The target is a carrier domain-containing protein from Sphingomonadales. Its binding site is a largely hydrophobic surface, formed by a helical stretch and neighbouring loops, with a few acidic residues.

Target sequence: MKNDVIIADIAVMLRNIKRDDNLEIGPNTQISMLGIDSLDFVDLMFMIEERYDILVEFNANTDGTFPFDTVGCAADAVRLLIEQKHQTA

The binder is a nanobody, numbered sequentially along its chain, whose three binding loops are called CDR1, CDR2 and CDR3.

Starting sequence: QVQLVESGGGLVQPGGSLRLSCVDSRSTSSILLTNWYRQAPGKERELVAALAFGVFTEYADSVKGRFTISRDNAKNTVYLQMRDLKPEDTAVYYCNLLLPRSREFTPWGQGTQVTVSS

In silico complex, binder last:
């Protein structure tokens, strides 16, 4: 799965969460600047889980480097989770 | 059935620090959302801090820069580090979790009292 496809999917999800079809979202968009709250973030993760049939799970004790600074960083994290699922399938 | 036990409260002077703990009886690596709430006498319970998926944090404006939420998955414990405490932080503090699959918040525990007075 290429990151630009995942970025496009996340952009649609964020527009849905913010209810703003015109929200400009690209790889360098900072998620924190979009004004989403913690429940919006949970909703985003649920949408990702359903879209790619994965479990979103992070271990803060061993990998506290999961970055959600930008949409591009989030897409990278999602791609890694998709790849991990295929390795264990 | 899941029981959360809050601890770490106490009496402290203004400017002091406390670290609250919340023990999660479920041994799971995938807590969707951890919340700390507080309720002062005669007031509604308010969200103080939240940690989603271990990476996304949210704080009430009144505590930003002073409080830090974190989680230690190895100990099944969630922390609220409170610094520069003020009298208006006086309240009973509660934690709850949003769990995967059930998508329900855990029941409220007894809470832990924080009192900030000179």
């Amino acid at each position: 799965m290429k990151n630009d496809v995942i970025i496009a999917d996340i952009a649609v999800m964020l527009r849905n969460i913010k209810r703003d079809d015109n929200l400009e979202i690209g790889p360098n968009t900072q998620i924190s600047m979009l004004g989403i709250d913690s429940l919006d973030f949970v909703d985003l993760m649920f949408m990702i889980e359903e879209r790619y049939d994965i479990l979103v799970e992070f271990n803060a004790n061993t990998d506290g480097t999961f970055p959600f600074d930008t949409v591009g960083c989030a897409a990278d994290a999602v791609r890694l989770l998709i790849e991990q699922k295929h390795q264990t399938a | 059935q899941v029981q959360l036990v809050e601890s770490g409260g106490g009496l402290v002077q203004p400017g002091g620090s406390l670290r609250l703990s919340c023990v999660d009886s479920r041994s799971t690596s995938s807590i969707l959302l951890t919340n700390w709430y507080r309720q002062a006498p005669g007031k509604e319970r308010e969200l103080v801090a939240a940690l989603a998926f271990g990476v996304f944090t949210e704080y009430a404006d009144s505590v930003k820069g002073r409080f830090t939420i974190s989680r230690d998955n190895a100990k099944n414990t969630v922390y609220l580090q409170m610094r520069d405490l003020k009298p208006e932080d006086t309240a009973v503090y509660y934690c709850n979790l949003l769990l995967p699959r059930s998508r329900e918040f855990t029941p409220w525990g007894q809470g832990t009292q924080v009192t900030v007075s000179s």

All structures and binding effects here are computed, not measured. Each trial makes replacements in the binder and is compared with the reference, the best design so far.

Trial 1. What does Phe53Val in CDR2 do?

Prediction: It is expected to reduce affinity. The binder's Phe53 rests against target Phe41, Val42, Met45, Val56 and Phe58. Valine is probably too short to span this hydrophobic patch, and the variant has no reliable pose.

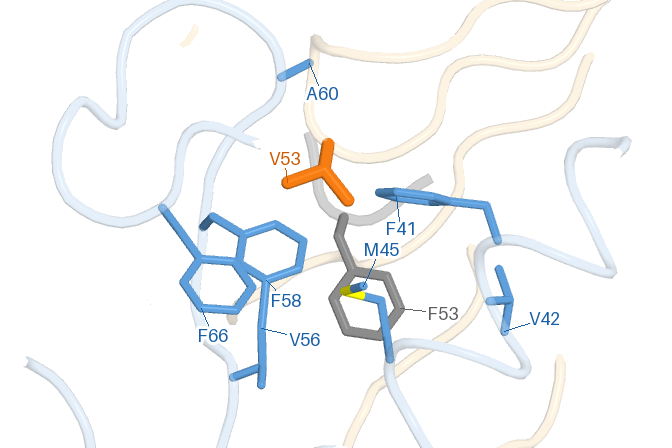
Phe53Val near target Phe41, Met45 and Phe58, with the old side chain gray, the new one orange and target residues blue. Here and below, any dashes link polar atoms that lie close in one sampled model; the description keeps to bonds found in a majority of the models.

Trial 2. What follows from Ser30Ala in CDR1 with Ala52Phe and Phe56Tyr in CDR2?

Prediction: Binding is predicted to weaken greatly. In the reference binder, Ser30 grazes target Glu57, Ala52 meets target Phe41, and Phe56 covers target Ile36, Asp37, Ser38 and Phe41. Added bulk could crowd this area, but the variant's placement is uncertain and no single replacement can be blamed.

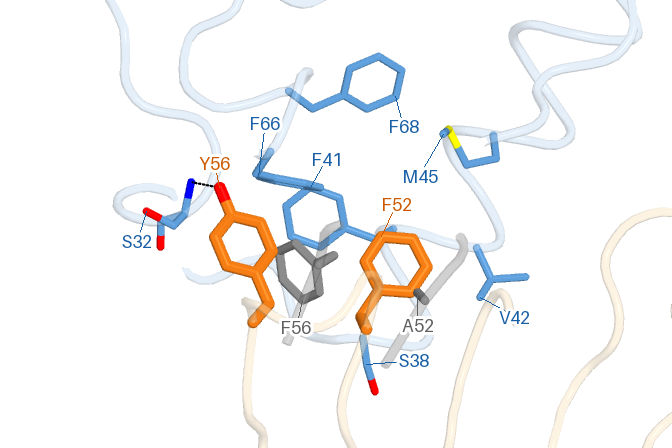
Phe56Tyr and Ala52Phe near target Ser38, Phe41 and Phe66.

Trial 3. How does Thr34Glu in CDR1 affect binding?

Prediction: It is expected to enhance affinity. Neither threonine nor glutamate touches the target consistently, so the contacts do not explain the gain. Glu34 is carried forward in the new reference.

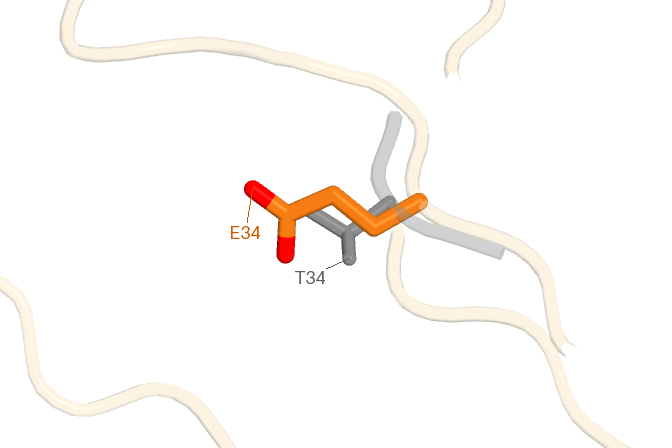
Thr34Glu, with no target residue close enough to be drawn.

Trial 4. What about Ser30Arg and Ile31Met in CDR1 with Ala50Leu in CDR2?

Prediction: The predicted effect is strongly negative. The binder's Ser30 and Ala50 only brush target Glu57 and Ser38, respectively, while its Ile31 has no stable contact. Larger side chains at 30 and 50 may not fit, although no dependable pose emerges to show this.

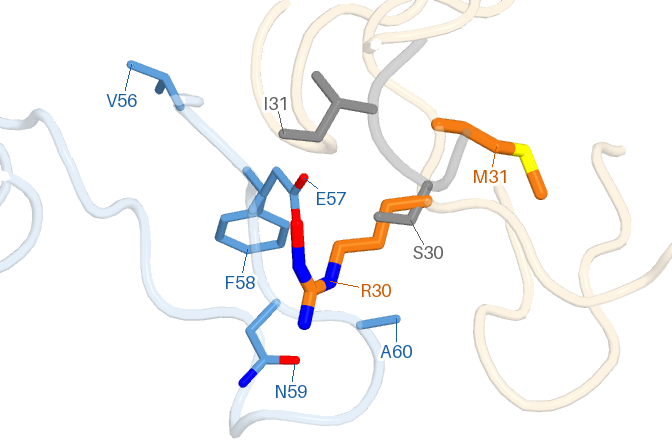
Ser30Arg and Ile31Met near target Val56, Glu57 and Phe58.

Trial 5. What happens with Leu32Arg, Gly54Glu and Pro100Ser, one in each loop?

Prediction: Affinity is expected to stay about the same. None of the old residues holds a steady contact in this reference. The new Arg32 forms a salt bridge with target Glu49, hydrogen-bonds to the backbone of target Val56, and lies against target Phe46 and Leu55. The binder's Glu54 and Ser100 make only glancing contacts, while its Leu98 gains target Phe46 and its Leu33 loses target Leu39. Gains and costs may cancel, and the reference stays.

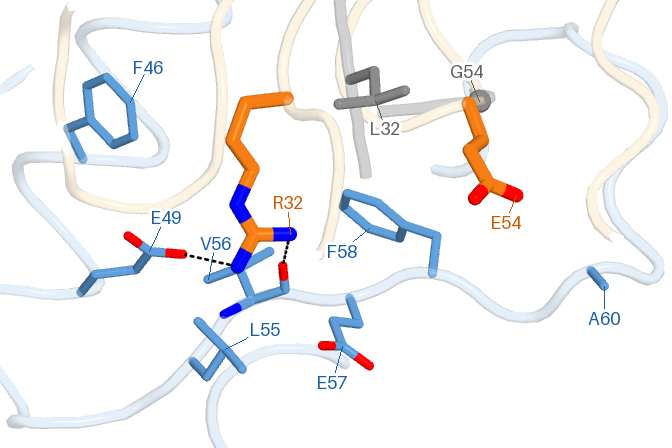
Leu32Arg and Gly54Glu near target Phe46, Glu49, Val56 and Phe58.

Trial 6. What is the effect of Glu58Leu in CDR2?

Prediction: A large drop in affinity is expected. The binder's Glu58 sits near the like charge of target Asp37, but it also hydrogen-bonds to target Ser38, including its backbone. A leucine side chain cannot make those bonds, which probably outweighs any relief from repulsion. The variant cannot be placed with confidence.

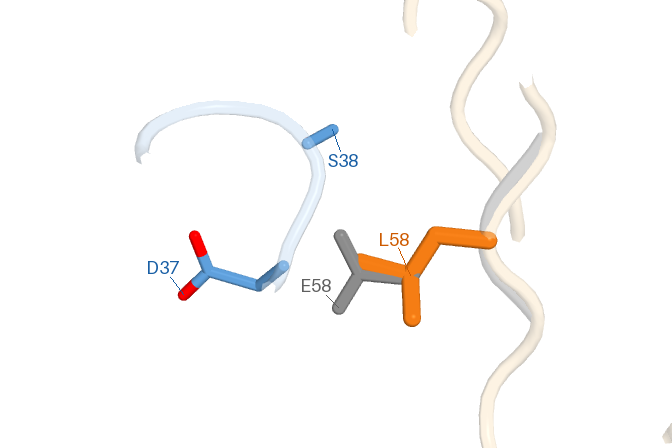
Glu58Leu, laid onto the earlier design's pose, beside target Asp37 and Ser38.

Trial 7. How does Ile31Phe in CDR1 fare with Ala52Gly and Phe56His in CDR2?

Prediction: The set is predicted to weaken binding sharply. The binder's Ala52 and Phe56 both meet target Phe41, and its Phe56 also reaches target Phe66 in this reference. Glycine removes a methyl group and histidine is more polar, so hydrophobic packing may suffer. With three replacements and no clear pose, the cause stays open.

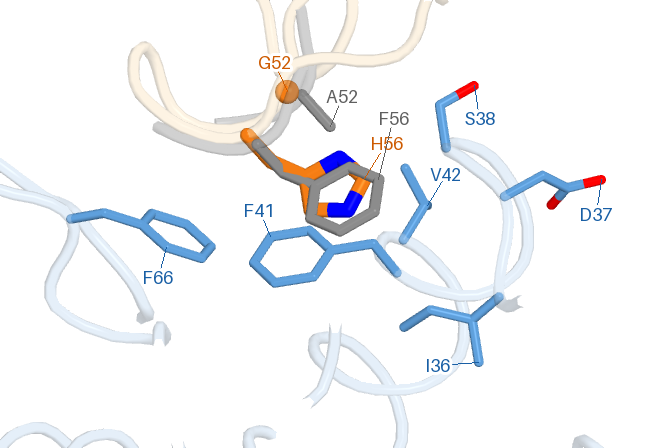
Phe56His and Ala52Gly, laid onto the earlier design's pose, near target Ser38, Phe41 and Phe66.

Trial 8. What comes of Ile31Val, Glu58Asp and Arg101Gly, spread over the three loops?

Prediction: Affinity is expected to fall steeply. Of the original binder residues, only Glu58 contacts the target steadily. Aspartate keeps the charge but may be too short to bond with target Ser38. The pose is unresolved, and the other replacements could contribute.

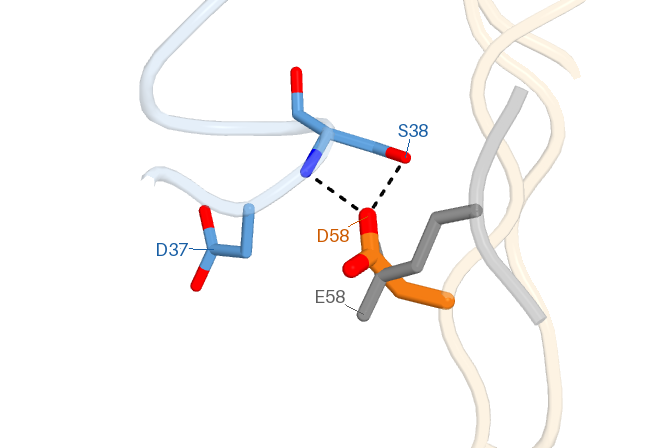
Glu58Asp beside target Asp37 and Ser38.

Trial 9. What do Phe53Thr and Phe56Ile in CDR2 do alongside Arg103Ile in CDR3?

Prediction: Their predicted effect is very negative, with no trustworthy pose. The binder gives up both rings that press on target Phe41, plus the arginine lying against target Phe46. The smaller, branched side chains plausibly cover too little of this surface.

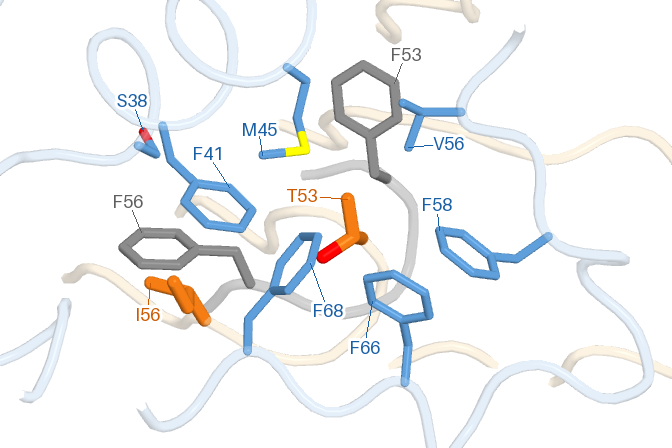
Phe53Thr and Phe56Ile near target Phe41, Met45, Phe58 and Phe66.

Trial 10. How do Phe56Met and Glu58Asn in CDR2 combine with Arg101His in CDR3?

Prediction: Much weaker binding is predicted. The binder's Phe56 and Glu58 both touch target Asp37 and Ser38. Methionine lacks the flat ring, and asparagine is shorter and neutral. Either could loosen this part of the interface, but no firm pose is available to tell.

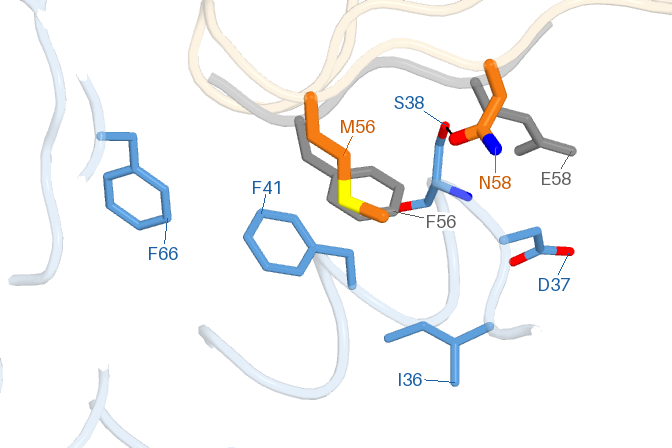
Phe56Met and Glu58Asn near target Asp37, Ser38 and Phe41.

Trial 11. What does Phe53Leu in CDR2 do?

Prediction: It is expected to reduce affinity, and its pose is uncertain. Leucine, like valine earlier, is hydrophobic, so that property alone seems insufficient. The patch around target Met45 appears to suit a broad aromatic ring.

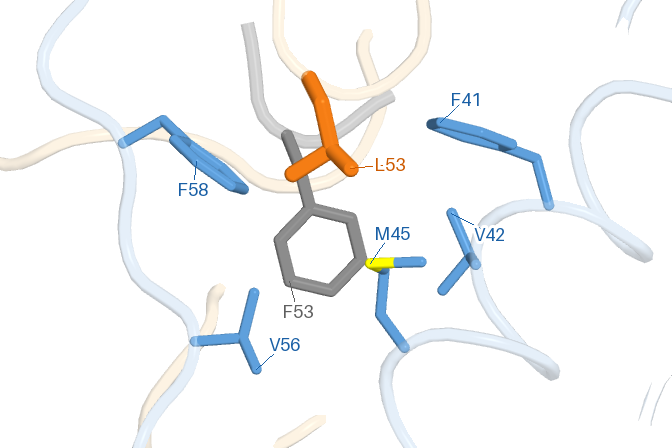
Phe53Leu near target Phe41, Val42, Met45, Val56 and Phe58.

Trial 12. What follows from Pro100Arg in CDR3?

Prediction: It is predicted to strengthen binding. Proline has no lasting contact, whereas arginine forms a salt bridge with target Glu49, lies along target Leu55 and hydrogen-bonds to the backbone of target Val56. Its long, positively charged side chain appears to suit this acidic edge. The binder's Phe105 also gains target Leu39. Arg100 joins the reference.

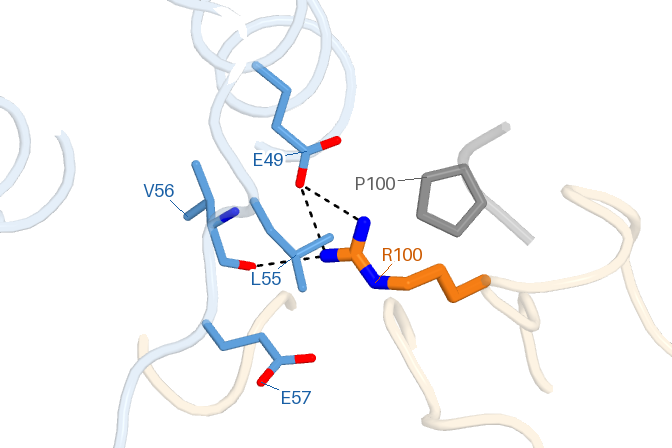
Pro100Arg near target Glu49, Leu55 and Val56, with the old binder laid onto the new pose.

Trial 13. What happens with Leu32Ser, Ala52Phe and Arg100Tyr, one in each loop?

Prediction: Affinity is expected to drop substantially, and no convincing pose remains. Tyrosine cannot keep the salt bridge to target Glu49. Serine offers less to target Phe46 than the binder's Leu32 does in this reference, and phenylalanine may crowd target Phe41. Any of these could matter.

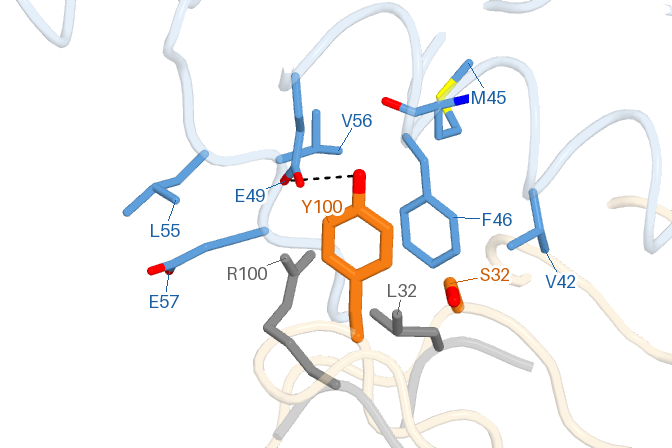
Arg100Tyr and Leu32Ser near target Phe46, Glu49 and Val56.

Trial 14. How do Ile31Pro and Leu32Val in CDR1 fare with Val55Ile in CDR2?

Prediction: The predicted effect is positive. The binder's Ile55 keeps valine's contacts with target Phe41, Phe58 and Phe66 and adds target Pro67 and Phe68. Its Val32 still meets target Phe46, while Pro31, like the isoleucine before it, has no steady contact.

Elsewhere, the binder's Phe53 trades target Phe58 for Phe46, its Phe56 gains target Phe66, and its Phe105 loses target Leu39. Better filling of the aromatic cluster is a plausible explanation, though no replacement is tested alone. All three enter the reference.

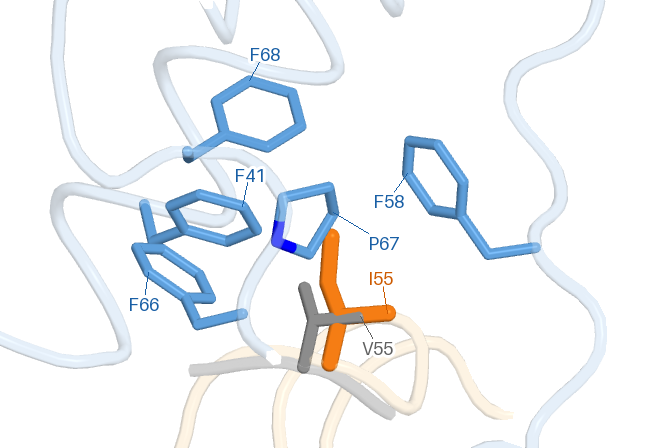
Val55Ile among target Phe41, Phe58, Phe66, Pro67 and Phe68.

Trial 15. What is the effect of Val32Tyr in CDR1?

Prediction: Binding is predicted to weaken. Both side chains touch target Phe46. The binder's Phe53 even regains target Phe58, and its Arg103 forms a salt bridge with target Glu49, so the contacts do not account for the loss.

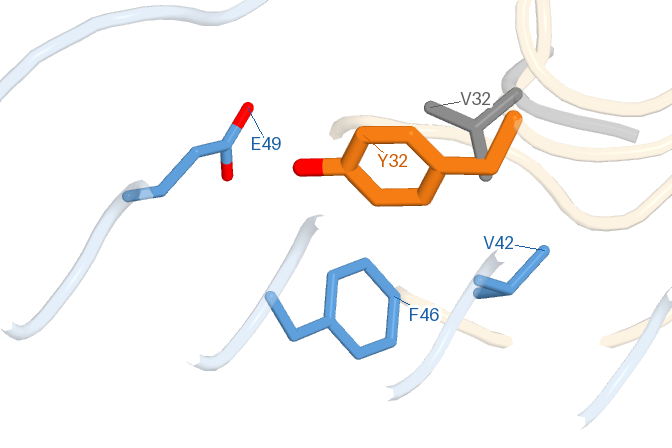
Val32Tyr near target Val42, Phe46 and Glu49.

Trial 16. What do Ala50Ser, Phe53Leu and Ile55Tyr do together in CDR2?

Prediction: They are expected to reduce affinity greatly. The binder's Tyr55 touches target Gly64, Phe66 and Pro67 but loses target Phe41, Phe58 and Phe68, suggesting a poor fit in the cluster. Its Leu53, already unfavorable alone, exchanges target Val42, Phe46 and Val56 for Phe41 and Phe58. Its Ser50 skims target Ser38 as alanine does, while neighbouring contacts rearrange.

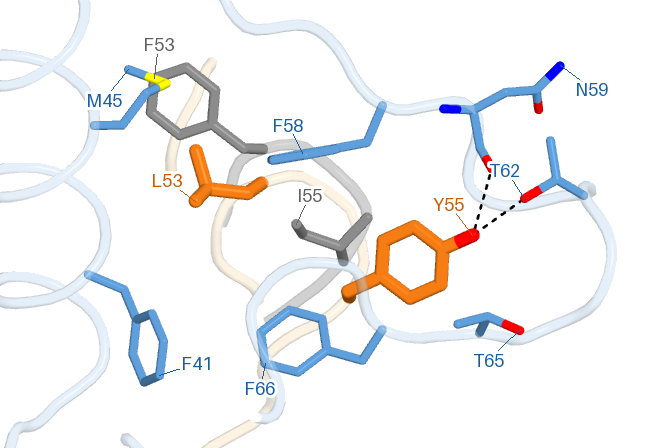
Ile55Tyr and Phe53Leu near target Phe41, Met45, Phe58 and Phe66.

The best design overall comes from trial 14 and carries Ile31Pro, Leu32Val, Thr34Glu, Val55Ile and Pro100Arg. It is predicted to bind far more strongly than the start, with a confidently modelled interface.

Final sequence: QVQLVESGGGLVQPGGSLRLSCVDSRSTSSPVLENWYRQAPGKERELVAALAFGIFTEYADSVKGRFTISRDNAKNTVYLQMRDLKPEDTAVYYCNLLLRRSREFTPWGQGTQVTVSS

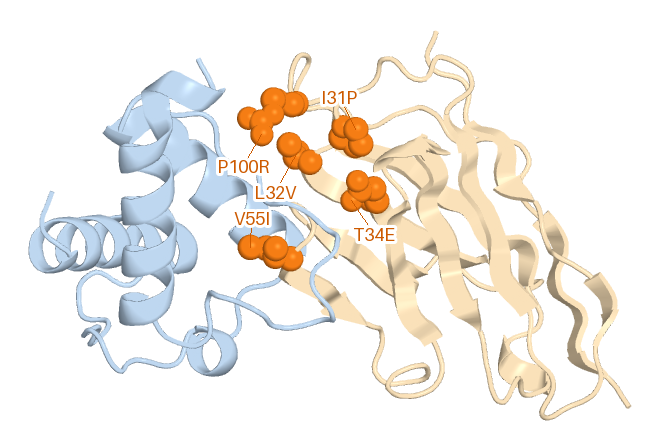
The final complex, with the target pale blue, the binder pale orange and side chains that differ from the start as orange spheres.

For this target, the predictions favor a hydrophobic CDR2 flanked by well-placed polar contacts. On the binder, that means phenylalanine at 53 against the helical surface, isoleucine at 55 in the aromatic cluster, and phenylalanine at 56 over target Phe41, although 55 and 56 are only varied alongside other positions. Binder Val32, Leu33 and Arg103 add packing on target Val42 and Phe46. At the edges, the predictions favor binder Glu58 bonding to target Ser38 and binder Arg100 pairing with target Glu49. Binder Glu34 is also favored, for reasons the contacts leave unclear.

The predictions argue against smaller aliphatic side chains at binder position 53, leucine at 58 and tyrosine at 32. Less certainly, they discourage shortening Glu58, replacing Ala52 or Phe56, and putting tyrosine at 55 or 100.